# Fitting a minibinder to an ankyrin repeat surface

The surface in question belongs to an Actinomycetes protein segment made of three ankyrin repeats. It spans short helices and neighbouring loops, mixing aromatic and other nonpolar side chains with polar and charged ones.

Target sequence: MSGYWTPAPHAVEQEDAETLARLLAAGSDPDEVFGDMTLLTHAIDVEGDGALQSRGPLTVHTTAALPAFGADPEPADPGGRTPVDMAKHDGHDLATRLLHTHIGRRAAHGG

The binder began as this helical, 69-residue design: PTIEDVKRLADRGEATDDLEEAYDIMEQIYDILEEAIREGDSYVESNAYFSLRMLFRRFPELQAFRRPR

Modelled complex:
């Protein structure tokens, strides 16, 4: 283990959806926790961070990749925030709709 | 600066309940971040941004000092 850095959270922080997708396809855990966030709440947080996100109005790429590879879009992260709550707080309408779609699909399949 | 330097500061930020210490930690992480940006070290940069976000979640008062990217 190389210590202090893990590739999937790094890809999320850099908004590098291609690298994130490659890691997930290679078997990285889509529900990985880093700090008090899952990859998914981390992705939404990066997109919604006001001062840090002023450049990226179209950044659903990492948020979209995670549920596509099986990330659970419903549960709160260890910090107590759900993905939908975070997306709504940020006014990120596209992310909110994307999350609701995945939640609906999982509920329909019993998952 | 290294990822280990950021991690050490982040660990202190998670352990402290002292806002004055948290402010000092934030300033040190920003110093590392600025150097990482100048050097083009994206891994240190990413860890610094993540560590700052964790600190701001614990100490919302510090958000007034957040610097734009």
């Amino acid at each position: 283990m190389s210590g202090y850095w893990t590739p999937a959270p790094h890809a999320v922080e850099q908004e590098d959806a291609e690298t994130l997708a490659r890691l997930l396809a290679a078997g990285s855990d889509p529900d990985e926790v880093f700090g008090d966030m899952t990859l998914l709440t981390h992705a939404i947080d990066v997109e919604g961070d006001g001062a840090l996100q002023s450049r990226g109005p179209l950044t659903v790429h990492t948020t979209a990749a995670l549920p596509a590879f099986g990330a659970d879009p419903e549960p709160a992260d260890p910090g107590g925030r759900t993905p939908v709550d975070m997306a709504k707080h940020d006014g990120h309408d596209l992310a909110t709709r994307l999350l609701h779609t995945h939640i609906g699909r999982r509920a329909a399949h019993g998952g | 600066p290294t990822i280990e330097d950021v991690k050490r500061l982040a660990d202190r930020g998670e352990a402290t309940d002292d806002l004055e210490e948290a402010y000092d930690i934030m300033e040190q992480i920003y110093d590392i971040l600025e150097e990482a940006i100048r050097e083009g070290d994206s891994y240190v940069e990413s860890n610094a941004y993540f560590s700052l976000r964790m600190l701001f979640r614990r100490f919302p008062e510090l958000q007034a000092f957040r610097r734009p990217r």

All structures and binding effects described here came from computation, and none was measured in an experiment. In each round, a script mutated the current lead, meaning the best design up to that point. The starting design could not be placed on the target with confidence.

## Round 1: P68A

Binder P68, in the C-terminal loop, had no assignable contacts. With alanine installed, the design was predicted to be a roughly equivalent binder. Its placement stayed uncertain, leaving no interface to interpret, and proline was retained.

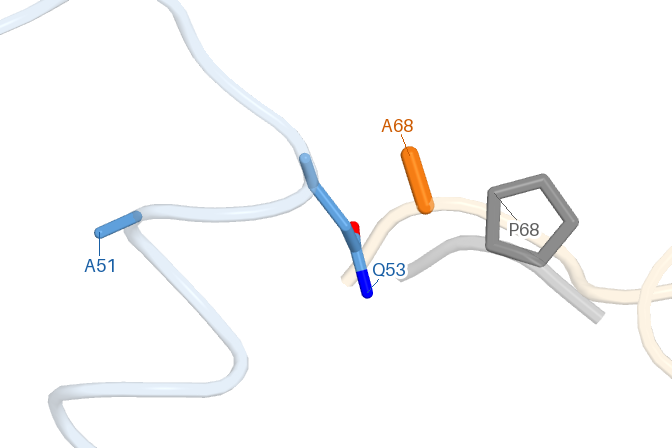
P68A near target A51 and Q53, with the old side chain in gray, the new one in orange and target residues in blue. The close-ups each come from a single predicted structure, whose polar contacts are dashed; the text follows the consensus of the predictions, so the two can differ.

## Round 2: Y49R

Binder Y49, on helix 3, likewise had no reliable partner. With arginine there, the design ranked above the current lead in predicted binding.

The binder now took up a defined position, with R49 resting against target E13. A flexible, positive side chain plausibly suited this acidic neighbour better than an aromatic ring, although no salt bridge was seen. Y49R was carried forward.

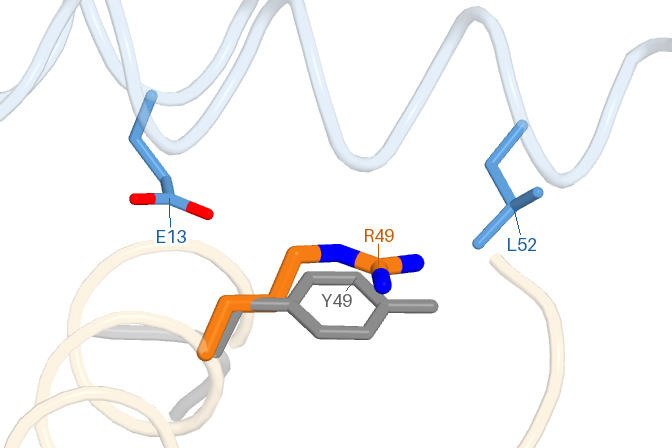
Y49R with target E13 and L52.

## Round 3: S46A

S46, on binder helix 3, lay against target W5 and E13 and hydrogen-bonded to target H10 and Q14. Changing it to alanine reduced predicted target engagement.

The binder no longer had a dependable placement. Alanine is serine without the hydroxyl, so that group's hydrogen bonds probably helped locate the helix. Serine stayed.

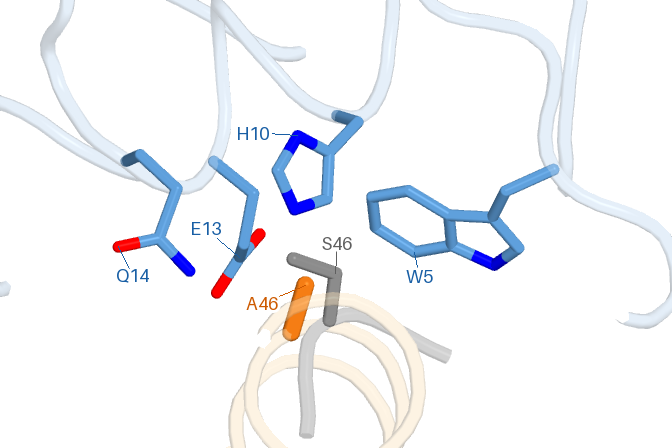
S46A among target W5, H10, E13 and Q14.

## Round 4: S46H

Next, histidine replaced the same serine, the partner of target H10 and Q14. With S46H installed, the design was expected to be an inferior binder.

Placement again became uncertain. Histidine can form hydrogen bonds, but its ring may have been too large here. Taken with alanine, it suggested a need for something both small and polar, and S46 was kept.

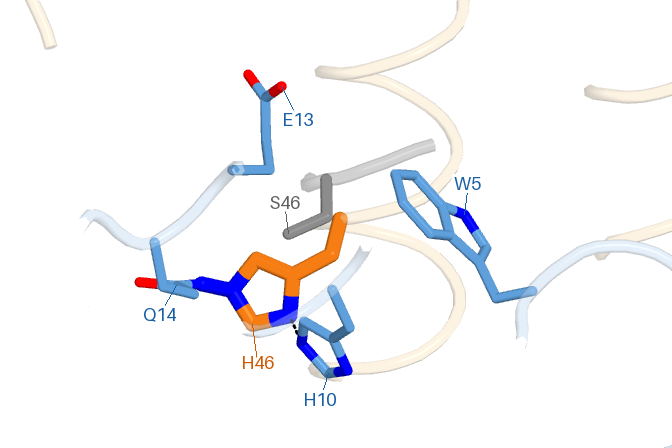
S46H among target W5, H10, E13 and Q14.

## Round 5: R57M

Farther along helix 3, binder R57 touched target M37 and formed a salt bridge with target D77. With methionine, the design ranked alongside the current lead in predicted binding.

M57 lay against target D45, R81 and M86, while binder R69 lost its backbone hydrogen bond to target Q53. New packing by the long side chain may have offset the missing polar interactions. The lead did not change.

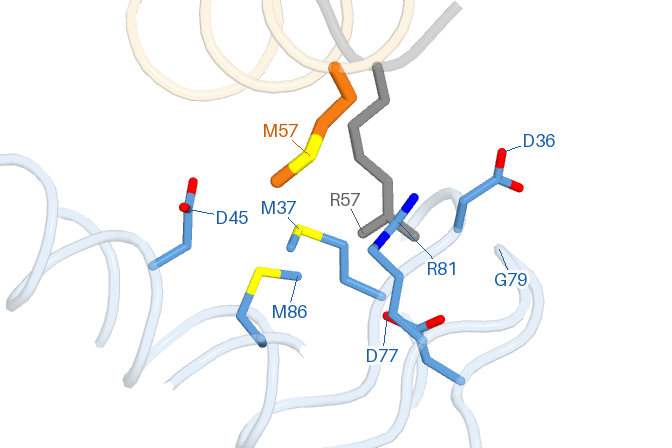
R57M with target residues including M37, D45, D77, R81 and M86.

## Round 6: N47P and R57K

Two helix 3 residues changed together: N47, which touched target W5, and R57, which met target M37 and D77. The pair improved predicted engagement, and both mutations were carried forward.

P47 still touched target W5, and K57 formed a salt bridge with target D45. On helix 1, binder I3 gained contact with target M1 and W5, and binder E4 with M1. Meanwhile, binder S46, R49 and R53 lost their respective interactions with target H10, E13 and M37. The binder seemed to have shifted, but this round alone could not assign the benefit to either mutation.

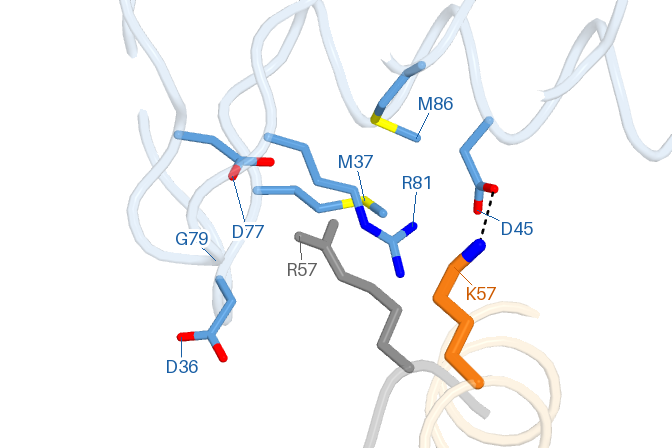
R57K with target residues including M37, D45 and D77.

## Round 7: R49F and F50W

On binder helix 3, R49 now only grazed target E13, while F50 nestled against target W5, F34 and H42. With phenylalanine at 49 and tryptophan at 50, the design was predicted to be a far inferior binder.

F49 also just brushed E13. W50 kept the old partners and added target G35 and M37, while binder I3 lost target M1. Lost charge or excess bulk could have been responsible, and the contacts did not settle which. Both mutations were dropped.

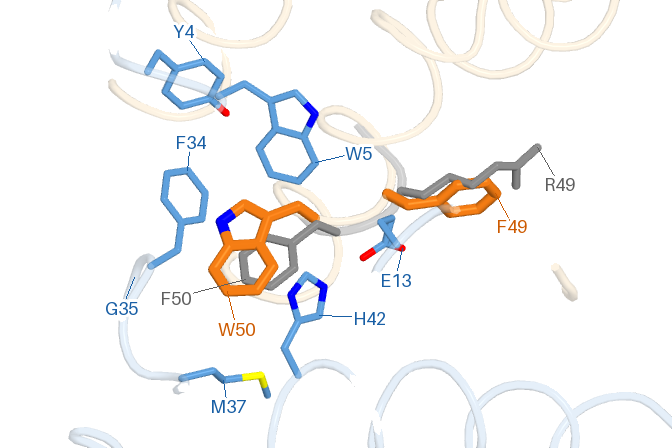
R49F and F50W with target residues including W5, E13, F34 and H42.

## Round 8: F50Y

Binder F50, still against target W5, F34 and H42, was then changed alone. With tyrosine, the design ranked below the current lead in computed binding.

Y50 kept only W5. Binder I3 and E4 lost the contacts gained in round 6, though binder S46 recovered its hydrogen bond to target H10. The added hydroxyl was probably hard to accommodate among the target's rings, since burying a polar group without a partner is costly. F50 remained.

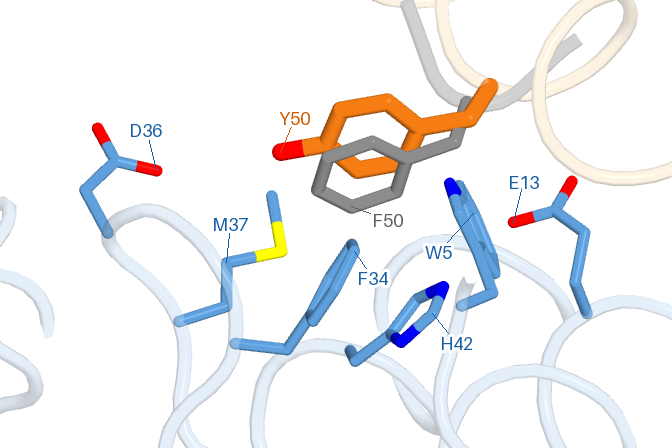
F50Y with target residues including W5, F34, M37 and H42.

## Round 9: I3F and R53K

Binder I3, on helix 1, touched target M1, Y4 and W5. Binder R53, on helix 3, made salt bridges with target E13 and D45 and touched D49. Changing them to phenylalanine and lysine sharply reduced predicted engagement.

No reliable binding arrangement remained. Lysine keeps the charge but spans several acids less readily than arginine, and phenylalanine may have crowded the target's N-terminus. Either could explain the loss, and neither was kept.

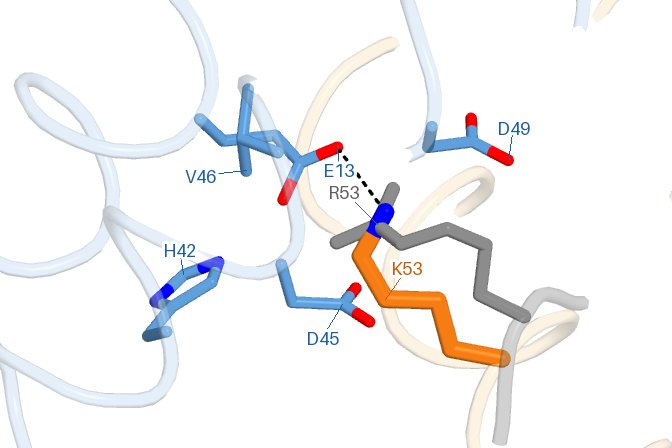
R53K with target E13, H42, D45, V46 and D49.

## Round 10: K7V

K7, on binder helix 1, lay against target Y4. With valine installed, the design was expected to be a weaker binder.

V7 touched target G3 instead. Binder S42 and S46 gained hydrogen bonds to target H10, but binder I3 lost target M1 and W5, and binder E4 lost M1. Short, branched valine probably could not reproduce the way lysine's long chain met the tyrosine. K7 stayed.

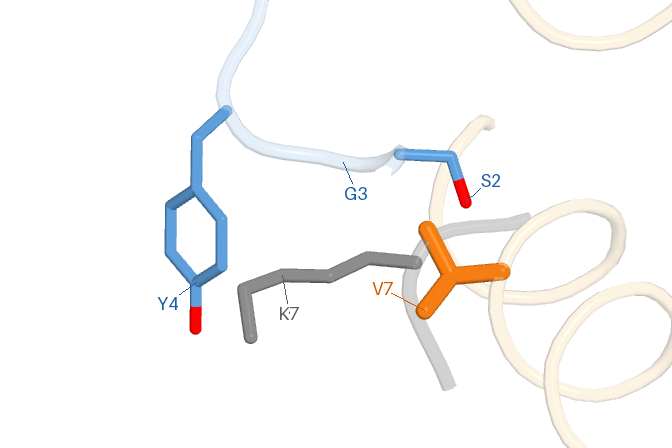
K7V beside target S2, G3 and Y4.

## Round 11: K57R

Binder K57, paired with target D45, was changed back to arginine. The design ranked above the current lead in predicted binding and replaced it.

R57 regained its salt bridge to target D77 and lay against target M37 and R81, despite the latter's like charge. Binder R49, F50 and M54 picked up target E13, M37 and G35, respectively, while binder I3 lost packing with target M1, and binder R53 with target D49. Arginine's extra reach probably suited this site.

The new lead differed from the round 2 lead only by N47P, which isolated proline as beneficial. Its rigid ring may have helped shape the early part of helix 3 against target W5.

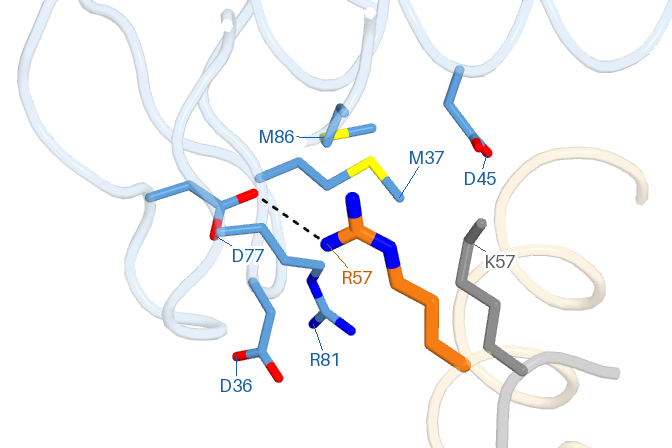
K57R with target residues including M37, D45, D77 and R81.

## Round 12: L33A

L33, on binder helix 2, had no lasting contact with the target. Trimming it to alanine improved predicted engagement, and the mutation was carried forward.

A33 had no lasting contact either, so the interface did not explain the gain. A change in how the binder's helices settled together is one possibility.

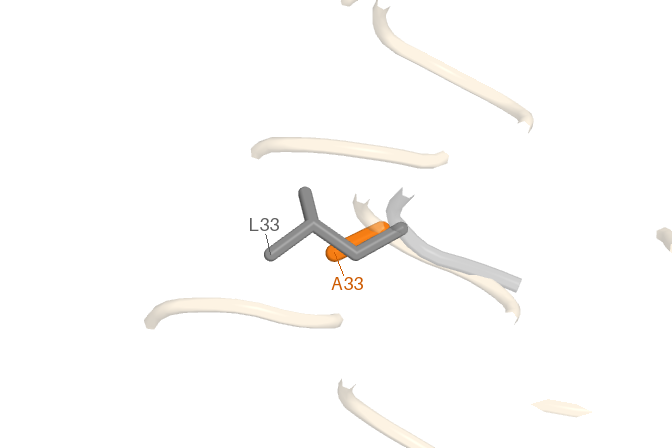
L33A, with no target residue near enough to be drawn.

## Round 13: I3E

Binder I3 now rested on target S2, Y4 and W5. With glutamate installed, the design was predicted to be an inferior binder.

E3 made only glancing contact with W5. A carboxylate generally prefers water to aromatic faces, which probably made it a poor substitute for nonpolar isoleucine. I3 was retained.

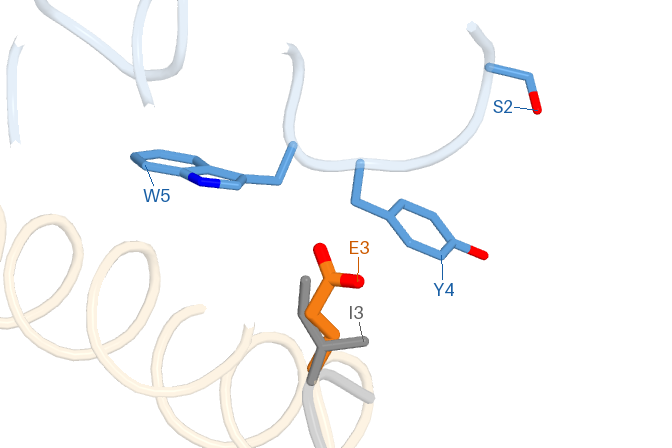
I3E beside target S2, Y4 and W5.

## Round 14: E45P

Binder E45, on helix 3, only skimmed target Q14. With proline, the design ranked far below the current lead in modelled binding.

P45 had no persistent partner. Binder S46 lost its packing with target W5, and binder R57 lost a hydrogen bond to the backbone of target D36. Proline lacks a backbone hydrogen-bond donor and may have distorted the helix here, even though it suited position 47. E45 stayed.

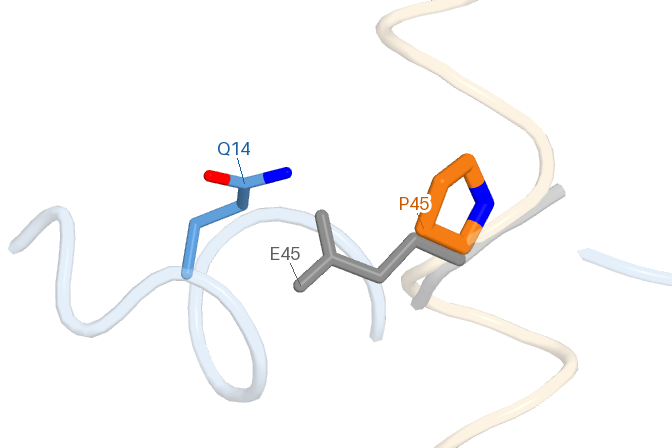
E45P near target Q14.

## Round 15: P47W

Binder P47 sat against target W5. Replacing it with tryptophan greatly reduced predicted engagement.

W47 reached target Y4, W5 and F34. Binder D11 gained a hydrogen bond to the backbone of target M1, and binder R69 gained polar contacts with target E13. However, binder I3 lost Y4 and W5, and binder K7 lost Y4. The large ring seemed to displace helix 1 from the target's aromatic patch, and proline was kept.

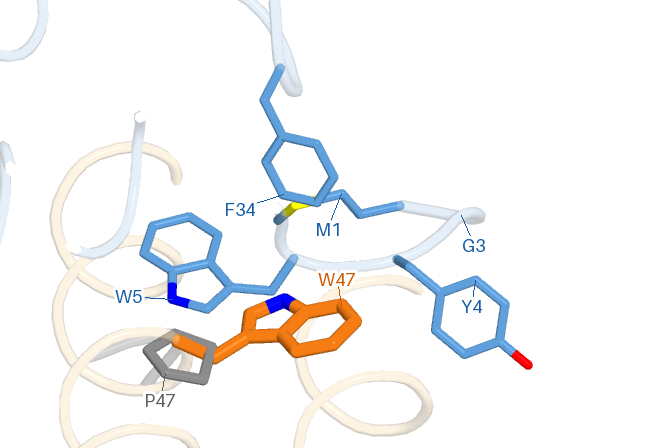
P47W with target M1, G3, Y4, W5 and F34.

## Round 16: R57V

In the current lead, binder R57 formed salt bridges with target D36 and D77, hydrogen-bonded to the D36 backbone and touched target M37 and R81. With valine installed, the design was expected to be a much poorer binder.

V57 scarcely reached M37, and binder M54 traded target G35 for M37. Since uncharged methionine had been tolerated in an earlier lead, lost length probably mattered as well as lost charge. R57 remained.

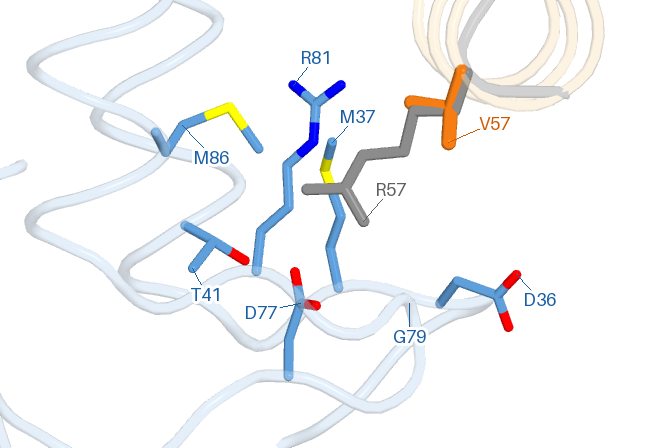
R57V with target residues including D36, M37, D77 and R81.

## Round 17: R53I

Binder R53 formed salt bridges with target E13, D45 and D49, hydrogen-bonded to the D45 backbone and lay against target M37 and V46. With isoleucine, the design ranked far below the current lead in predicted binding.

The binder could no longer be placed reliably. A short hydrocarbon presumably left that acidic cluster without a partner, and R53 was kept.

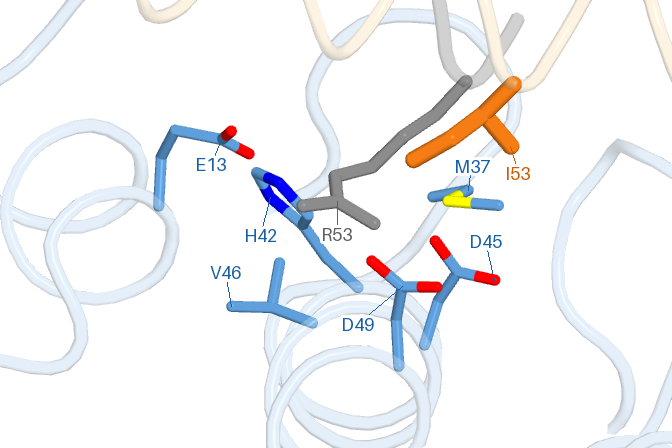
R53I with target E13, M37, H42, D45, V46 and D49.

## The resulting design

The best design was the round 12 lead, carrying L33A, N47P and Y49R. It ranked far above the start in predicted binding and had a confidently modelled interface.

Final sequence: PTIEDVKRLADRGEATDDLEEAYDIMEQIYDIAEEAIREGDSYVESPARFSLRMLFRRFPELQAFRRPR

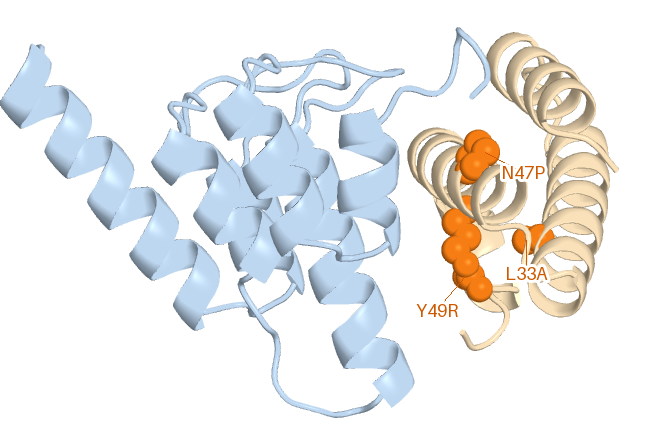
The final complex, with the target in pale blue, the binder in pale orange and the L33A, N47P and Y49R side chains as orange spheres.

## What this target wants from a binder

The predictions favored an interface carried by binder helix 3, with long, positive side chains facing the target's acids. Arginine suited position 53 among target E13, D45 and D49, position 49 beside E13, and position 57 near target D36 and D77, where methionine was also tolerated.

Around target W5, they favored a close fit: phenylalanine at binder position 50, compact proline at 47, and a small hydroxyl-bearing serine at 46 to bond with target Q14. Helix 1 supported these with nonpolar I3 and long K7 against target Y4. Away from the interface, alanine was preferred to leucine at binder position 33.

The predictions argued against short nonpolar residues at binder positions 53 and 57, tryptophan at 47, tyrosine at 50, alanine or histidine at 46, proline at 45, valine at 7 and glutamate at 3. Larger rings sometimes touched more of the target while predicted binding fell, so extra contact alone was a poor guide.